Substitutions in a minibinder against an Inhella N-acetyltransferase

The starting design was a 92-residue minibinder that rested its first and fourth helices and its C-terminal loop against an N-acetyltransferase from Inhella. All structures and effects described here were computed by modelling the complex and rating its interface, not measured.

Target sequence: MSLPTLALPHPGWTLRPWRSTDAEALARAANDDEVLRWMSDTWPEPYTLKDAQWWVDEGQLAMGDNWAICLHDVPQGGCGLSPLDGFQRCNLETGWWLAPAHWGQGVASHAARLMVARGLAQDGITRVFAPIHAGNTRSMGVARRAGMALEGVQRRSAFKRGQVIDRHLYAAVRDDLPNPAP

Starting binder sequence: SVDLSKLTNEELAKYVIKNSVKIIREPQKVTAKELEDLVELIKYGVRRILGNGYSFDELERYAKEGDKLKAIEVVKSFARMLHRKEYGFYPN

Here is the predicted structure of the unmutated complex.
Amino acid sequence: MSLPTLALPHPGWTLRPWRSTDAEALARAANDDEVLRWMSDTWPEPYTLKDAQWWVDEGQLAMGDNWAICLHDVPQGGCGLSPLDGFQRCNLETGWWLAPAHWGQGVASHAARLMVARGLAQDGITRVFAPIHAGNTRSMGVARRAGMALEGVQRRSAFKRGQVIDRHLYAAVRDDLPNPAP
Amino acid sequence: SVDLSKLTNEELAKYVIKNSVKIIREPQKVTAKELEDLVELIKYGVRRILGNGYSFDELERYAKEGDKLKAIEVVKSFARMLHRKEYGFYPN
Repeated sequence: MSLPTLALPHPGWTLRPWRSTDAEALARAANDDEVLRWMSDTWPEPYTLKDAQWWVDEGQLAMGDNWAICLHDVPQGGCGLSPLDGFQRCNLETGWWLAPAHWGQGVASHAARLMVARGLAQDGITRVFAPIHAGNTRSMGVARRAGMALEGVQRRSAFKRGQVIDRHLYAAVRDDLPNPAP
Repeated sequence: SVDLSKLTNEELAKYVIKNSVKIIREPQKVTAKELEDLVELIKYGVRRILGNGYSFDELERYAKEGDKLKAIEVVKSFARMLHRKEYGFYPN
């Protein structure tokens, strides 16, 4: 049940499935204050090799479809799609991150665009969404360039580093599926 | 053997996910006893972390029938729900 490798237009960059041998590169890329400050508060600080090994071997397999964002086959970030269940099963959650050395080149934006396009192409899916921490204007820009629109602000909805923060809710939708008749 | 009652919800969710990975990756190598043990672990974790409103009938039936492919889909769904409850998804 392997995911495909997905091409990026940037030379040397690909999206590919995580491998067990990626943990060292993942730990190096993710253990950066500029990355971790925008992570969900559940991400460890510092982000260790043990944390990275858990993600590649266990956590990412549970969550849905997850790709390493690789430069020359070395992970520099991640992205993915995770289905909601039950009456919300028409939704996929998406997210992304990229090591700061590589920001500003459109790599995360293109990865996010691929996630949105892939997600909305799936049968039964009408919505791909991403909650983004207040102040993370770079990721909000990524979401907009991926074709997502701001739906609203979830005020005081999450903890980060001991503070209560707002989250901005971005989504892309597909309107072409008919609603069930009454 | 692990005393599940001493785990935090975060630790329990990780433990359920860890034990689910074998059937997700290599279903052909999972014994009937391992699958039965996983079903009981999932029931415990889901009831404690998500509450008592979930049915395990499909998962139990697939496990008894040895239908590992169908069991995988149910295992994945519960593992996702546990992960999202305790960790969310991607950092944004």

On binder helix 1, K14, I17, K18, V21 and R25 lay along the target helix bearing W54, E58, L61 and A62. On helix 4, R80 and R84 formed salt bridges with target D85 and E93, respectively. The binder's tail laid F89 and Y90 across the target's strands and set P91 against target M39 and W43. Each candidate was compared with the parent, meaning the best design up to that point.

Y90Q left predicted binding about the same. The tyrosine had contacted target W55, G95, W97 and G78 through G80, with hydrogen bonds to N66 and the C79 backbone. Glutamine kept target W55 and bonded through its backbone to target W43, while binder P91 left target M39 and gained a backbone hydrogen bond with target W96. The gains may have offset the losses. The parent was retained.

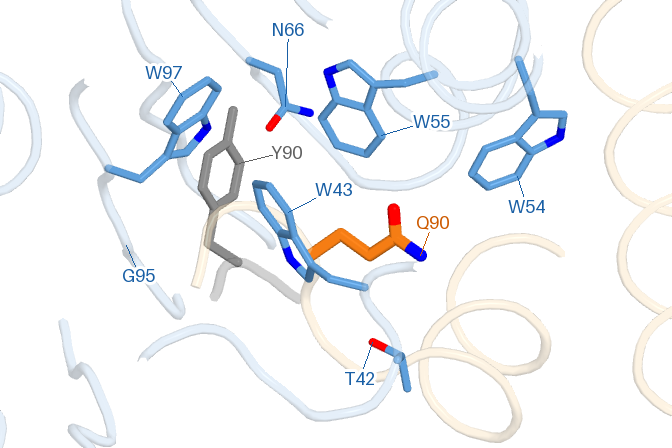
Y90Q, with the old side chain in gray, the new one in orange, and target residues including W43, W55 and N66 in blue. Dashes in these pictures mark polar contacts in a single prediction; the text follows the consensus of the predictions, so the two can differ.

K18A came out level in the prediction and was not kept. Lysine had rested against target E58, which alanine hardly reached, and binder I17 lost contact with target A62. Despite the opposite charges, the lysine's contact apparently contributed little.

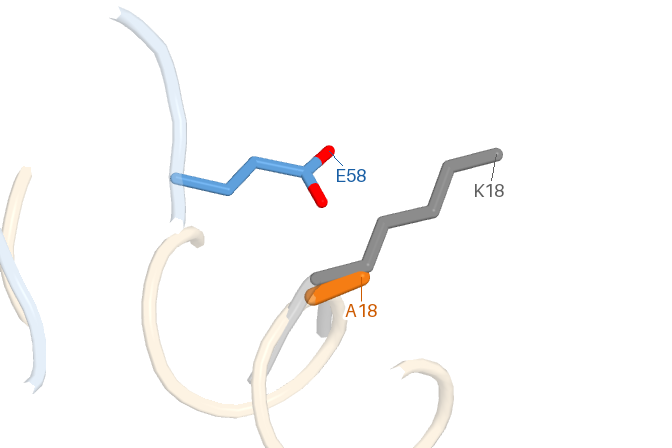
K18A beside target E58.

R80H was a poorer predicted binder. Besides its salt bridge with target D85, arginine had lain against target M63 and P83 and hydrogen-bonded to the P83 backbone. The histidine could not be placed reliably, but a shorter, mostly neutral side chain would plausibly struggle to replace those interactions.

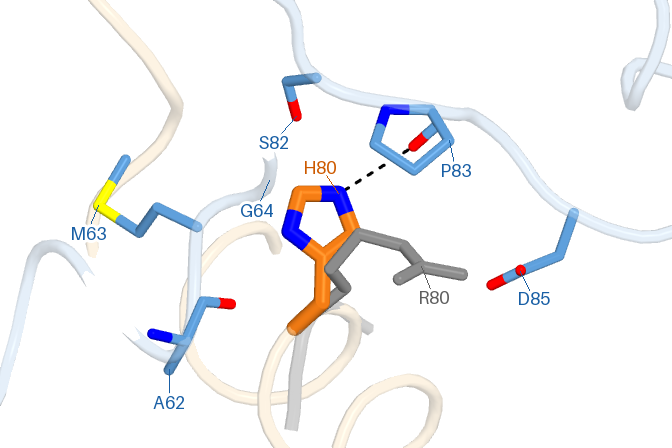
R80H with target M63, P83 and D85.

Y90I made no appreciable difference to the prediction, so the parent stood. Isoleucine sat against target C79, G80, G95 and W96 without the tyrosine's hydrogen bonds, and binder V21 lost target L61. This suggested that neither the ring nor its hydroxyl was essential.

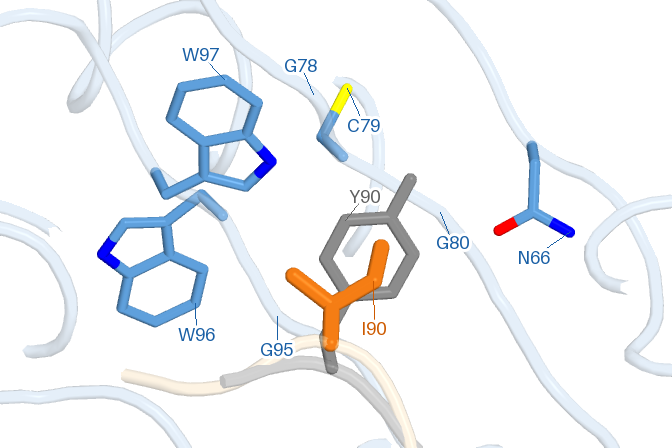
Y90I among target C79, G80, G95 and W96.

With R80T, predicted binding was weaker. No dependable structure emerged, but threonine is uncharged and much shorter than the arginine that had reached target P83 and D85. Together with the histidine result, this pointed to a need for length and positive charge.

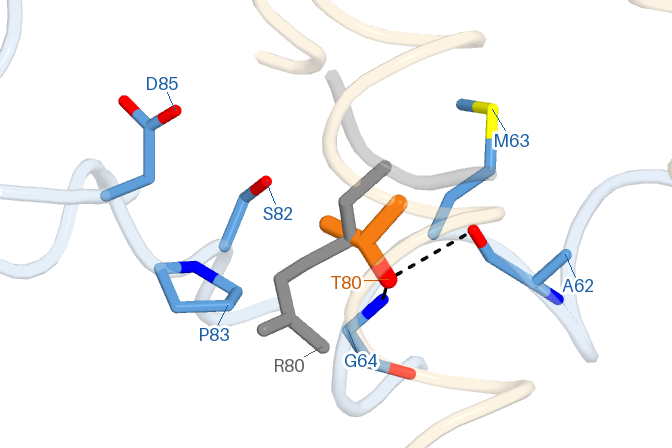
R80T near target M63, P83 and D85.

Y90E came out behind in the prediction. Its placement was uncertain, leaving no contacts to compare with the tyrosine's. Since the similarly sized glutamine had been tolerated, negative charge was the likely problem, perhaps because a carboxylate is costly to bury near target W55 and W97.

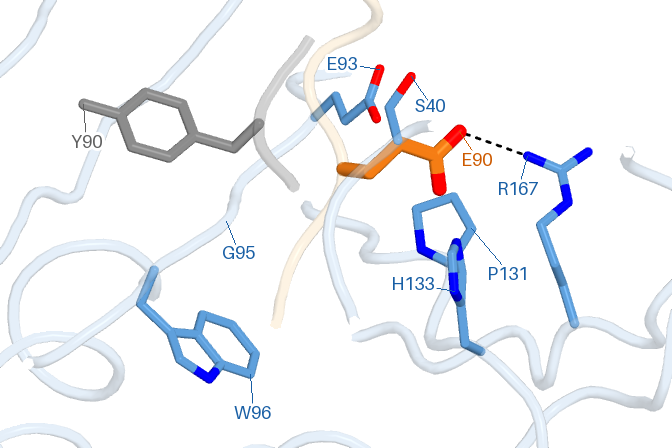
Y90E with target E93, G95, W96 and R167.

The predicted effect of I17F/F89S was negative. In the parent, I17 touched target E58 and A62, while F89 covered target M63, G80 through S82, E93 and T94. Neither new residue was positioned with confidence, and this candidate alone could not separate their effects.

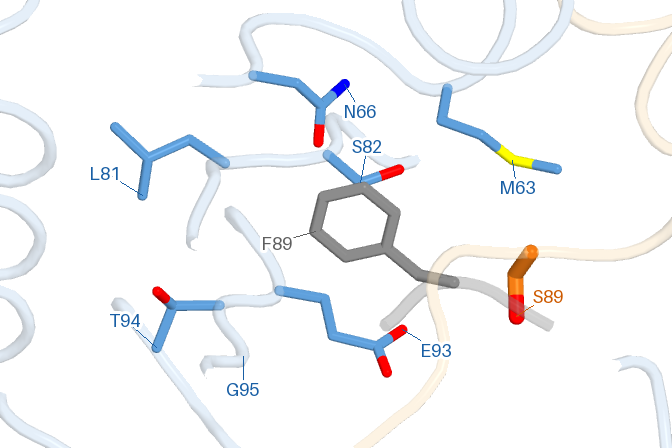
F89S, from I17F/F89S, with target M63, S82 and E93.

Y87F came out ahead in the prediction and became the parent. The backbone hydrogen bond to target T42 remained, but the residue now leaned on target W54 instead of T42. Binder H83 also gained target G59, and binder P91 gained target S40. Removing the hydroxyl may have let the ring settle more favorably against the tryptophan.

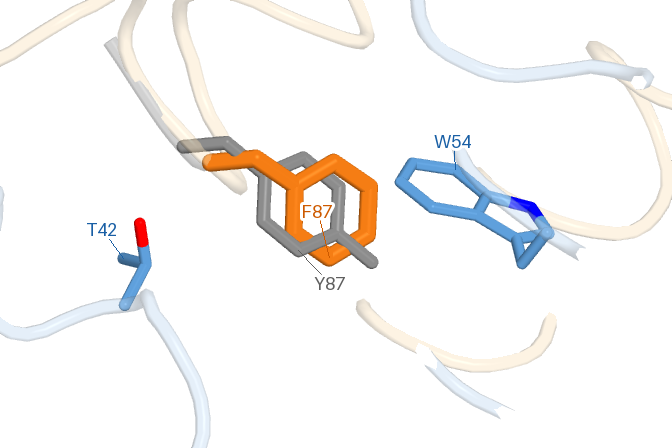
Y87F with target T42 and W54.

I17F on its own gave a far poorer predicted binder. The modelled arrangement was unreliable, but the space that isoleucine occupied against target E58 and A62 may be too tight for a phenyl ring. Although the parent had changed, the result suggested that I17F could have accounted for the earlier loss with I17F/F89S.

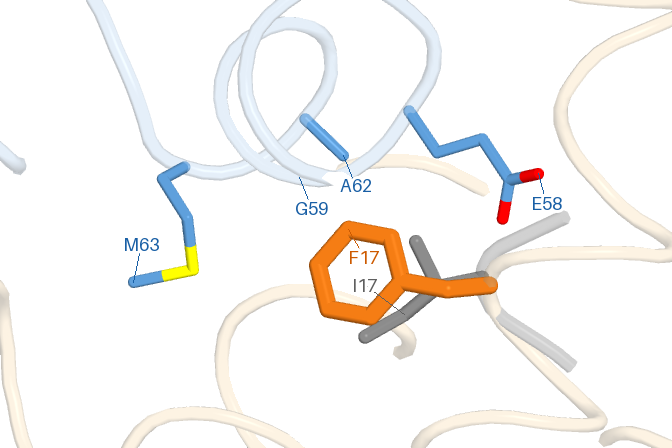
I17F beside target E58, G59, A62 and M63.

S77A was essentially neutral in the prediction and was not carried forward. Serine had hydrogen-bonded to target D85, whereas alanine only grazed it. The bond seemed dispensable, possibly because binder R80 already engaged that carboxylate.

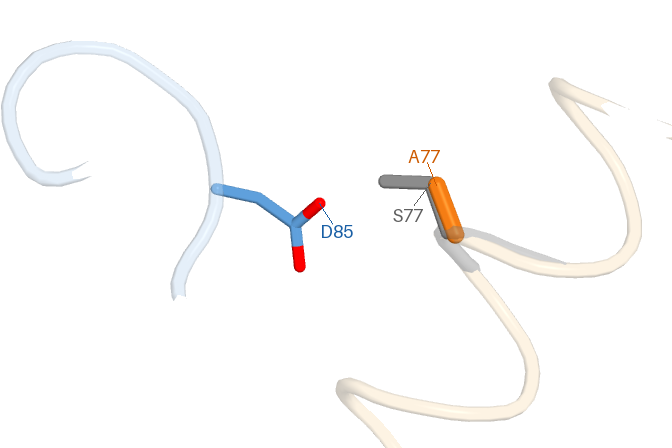
S77A next to target D85.

I24M/Y90Q strengthened predicted binding, and both substitutions entered the parent. I24 had made no consistent contact, and methionine only brushed target M1 and L61. Glutamine at 90 kept target W43 and W55 but gave up the tyrosine's other contacts, including the hydrogen bond to target N66. Binder P91 traded target S40 for C79, and binder N92 lost hydrogen bonds to target W96 and H133. These contacts did not explain the gain. Y90Q had been neutral in the starting design, hinting at a role for the methionine, but I24M was never tested alone.

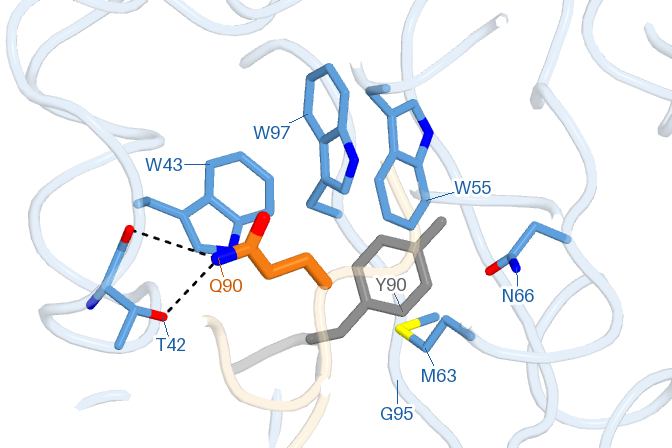
Y90Q, from I24M/Y90Q, with target W43, W55 and N66.

F87V fell far behind in the prediction. Valine still touched target W54, but the backbone hydrogen bond to target T42 disappeared, and binder F89 lost target G80. New contacts from binder R25 to target L61 and from binder Q90 to target W43 did not compensate. A small, beta-branched residue probably covered the tryptophan less well and may have disturbed the end of the helix.

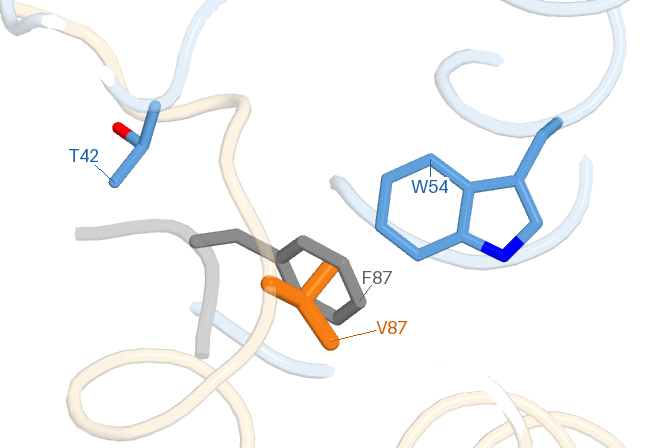
F87V with target T42 and W54.

F89G was a better predicted binder and became the parent. Glycine gave up the phenylalanine's broad coverage of the target's strands, retaining only faint contact with target M63 and E93, and binder R84 lost its hydrogen bonds to target S82. Binder Q90, however, left target W43, met target M63 and G80, and hydrogen-bonded to target N66. Removing the ring apparently gave the tail the room and flexibility to put glutamine where phenylalanine had been.

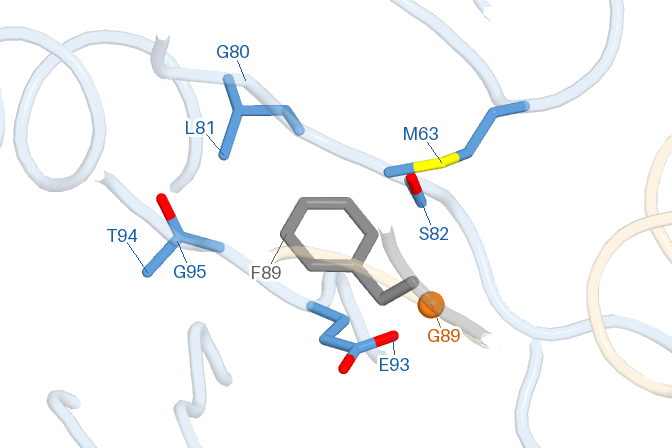
F89G among target M63, G80, S82 and E93.

Q90N weakened predicted binding. Asparagine preserved the contacts with target M63, E93 and T94 and the hydrogen bond to target S82, but lost target G80 and the bond to N66. Binder P91 also came away from target G95 and W96. With one methylene fewer, the amide seemed too short to span this site.

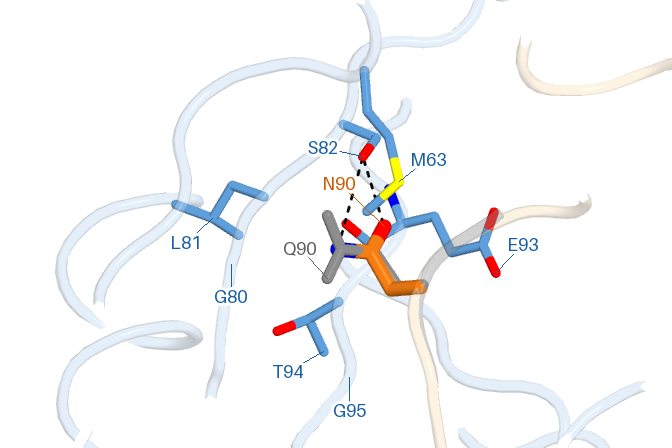
Q90N with target M63, G80, S82 and E93.

For E86F, the prediction was about unchanged, and the parent stayed. Both side chains only skimmed target T42, although binder H83 gained contact with target A62. Tolerance of such different chemistry suggested a position at the edge of the interface.

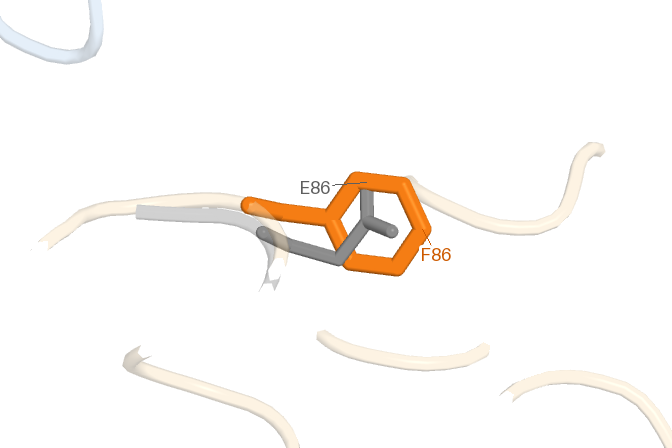
E86F, with no target residue close enough to be drawn.

R25H/A79F had a large negative predicted effect. Arginine's hydrogen bond to the target D57 backbone gave way to a histidine contact with target L61, and phenylalanine pressed on target A62, which alanine had scarcely reached. Binder R84 gained a bond to the target S82 backbone, but binder V21, R80 and H83 lost target E58, M63 and G59, respectively. The added bulk may have pushed the helices off the target, or the lost arginine may have mattered; neither substitution was tested separately.

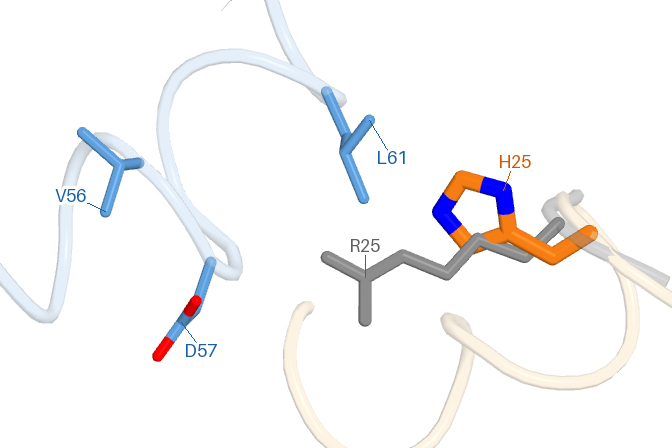
R25H, from R25H/A79F, with target V56, D57 and L61.

Predicted binding was much weaker with M81Q/F87T. Glutamine at 81 touched target D85 as methionine had. Threonine lay against target T42 but lacked both the backbone hydrogen bond to it and the contact with target W54. Binder H83 lost target G59 and binder Q90 lost target M63 and G80, although binder R84 gained polar contacts with target S82 and D85. The resemblance to F87V made loss of the ring a plausible cause, without excluding an effect of M81Q.

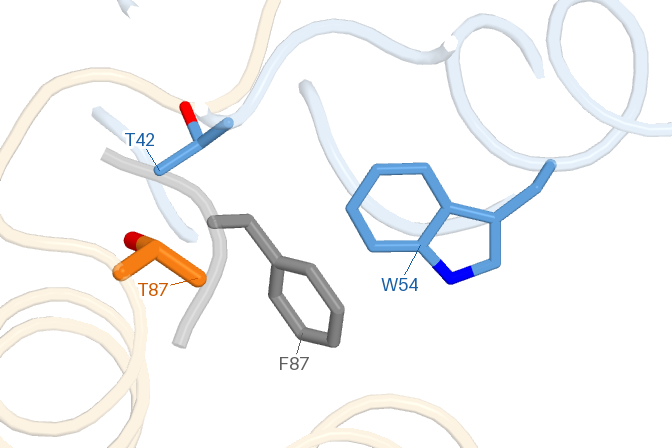
F87T, from M81Q/F87T, with target T42 and W54.

The best design overall carried I24M/Y87F/F89G/Y90Q. It was a far better predicted binder than the starting design, and its interface was modelled with confidence.

Final binder sequence: SVDLSKLTNEELAKYVIKNSVKIMREPQKVTAKELEDLVELIKYGVRRILGNGYSFDELERYAKEGDKLKAIEVVKSFARMLHRKEFGGQPN

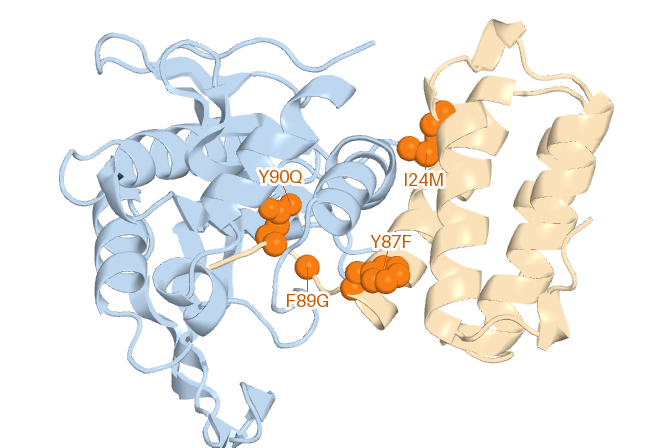
The final complex, with the target in pale blue, the binder in pale orange, and the side chains that differ from the start as orange spheres.

Against this target, the predictions favored arginine at binder position 80, reaching target P83 and D85, and phenylalanine at 87, with its ring on target W54 and its backbone bonded to target T42. On helix 1, they preferred isoleucine to a bulky ring at 17. In the tail, they favored glycine at 89 followed by glutamine, a neutral amide long enough to bond with both target N66 and S82. Binder R84, P91 and N92 also engaged the target but were never varied, and methionine at 24 belonged to a favorable pair without a clear role of its own. Binder positions 18, 77 and 86 tolerated the substitutions tried. The changes to avoid, by these predictions, were shorter neutral residues at 80, phenylalanine at 17, small beta-branched residues at 87, an acid or a shortened amide at 90, and the R25H/A79F combination.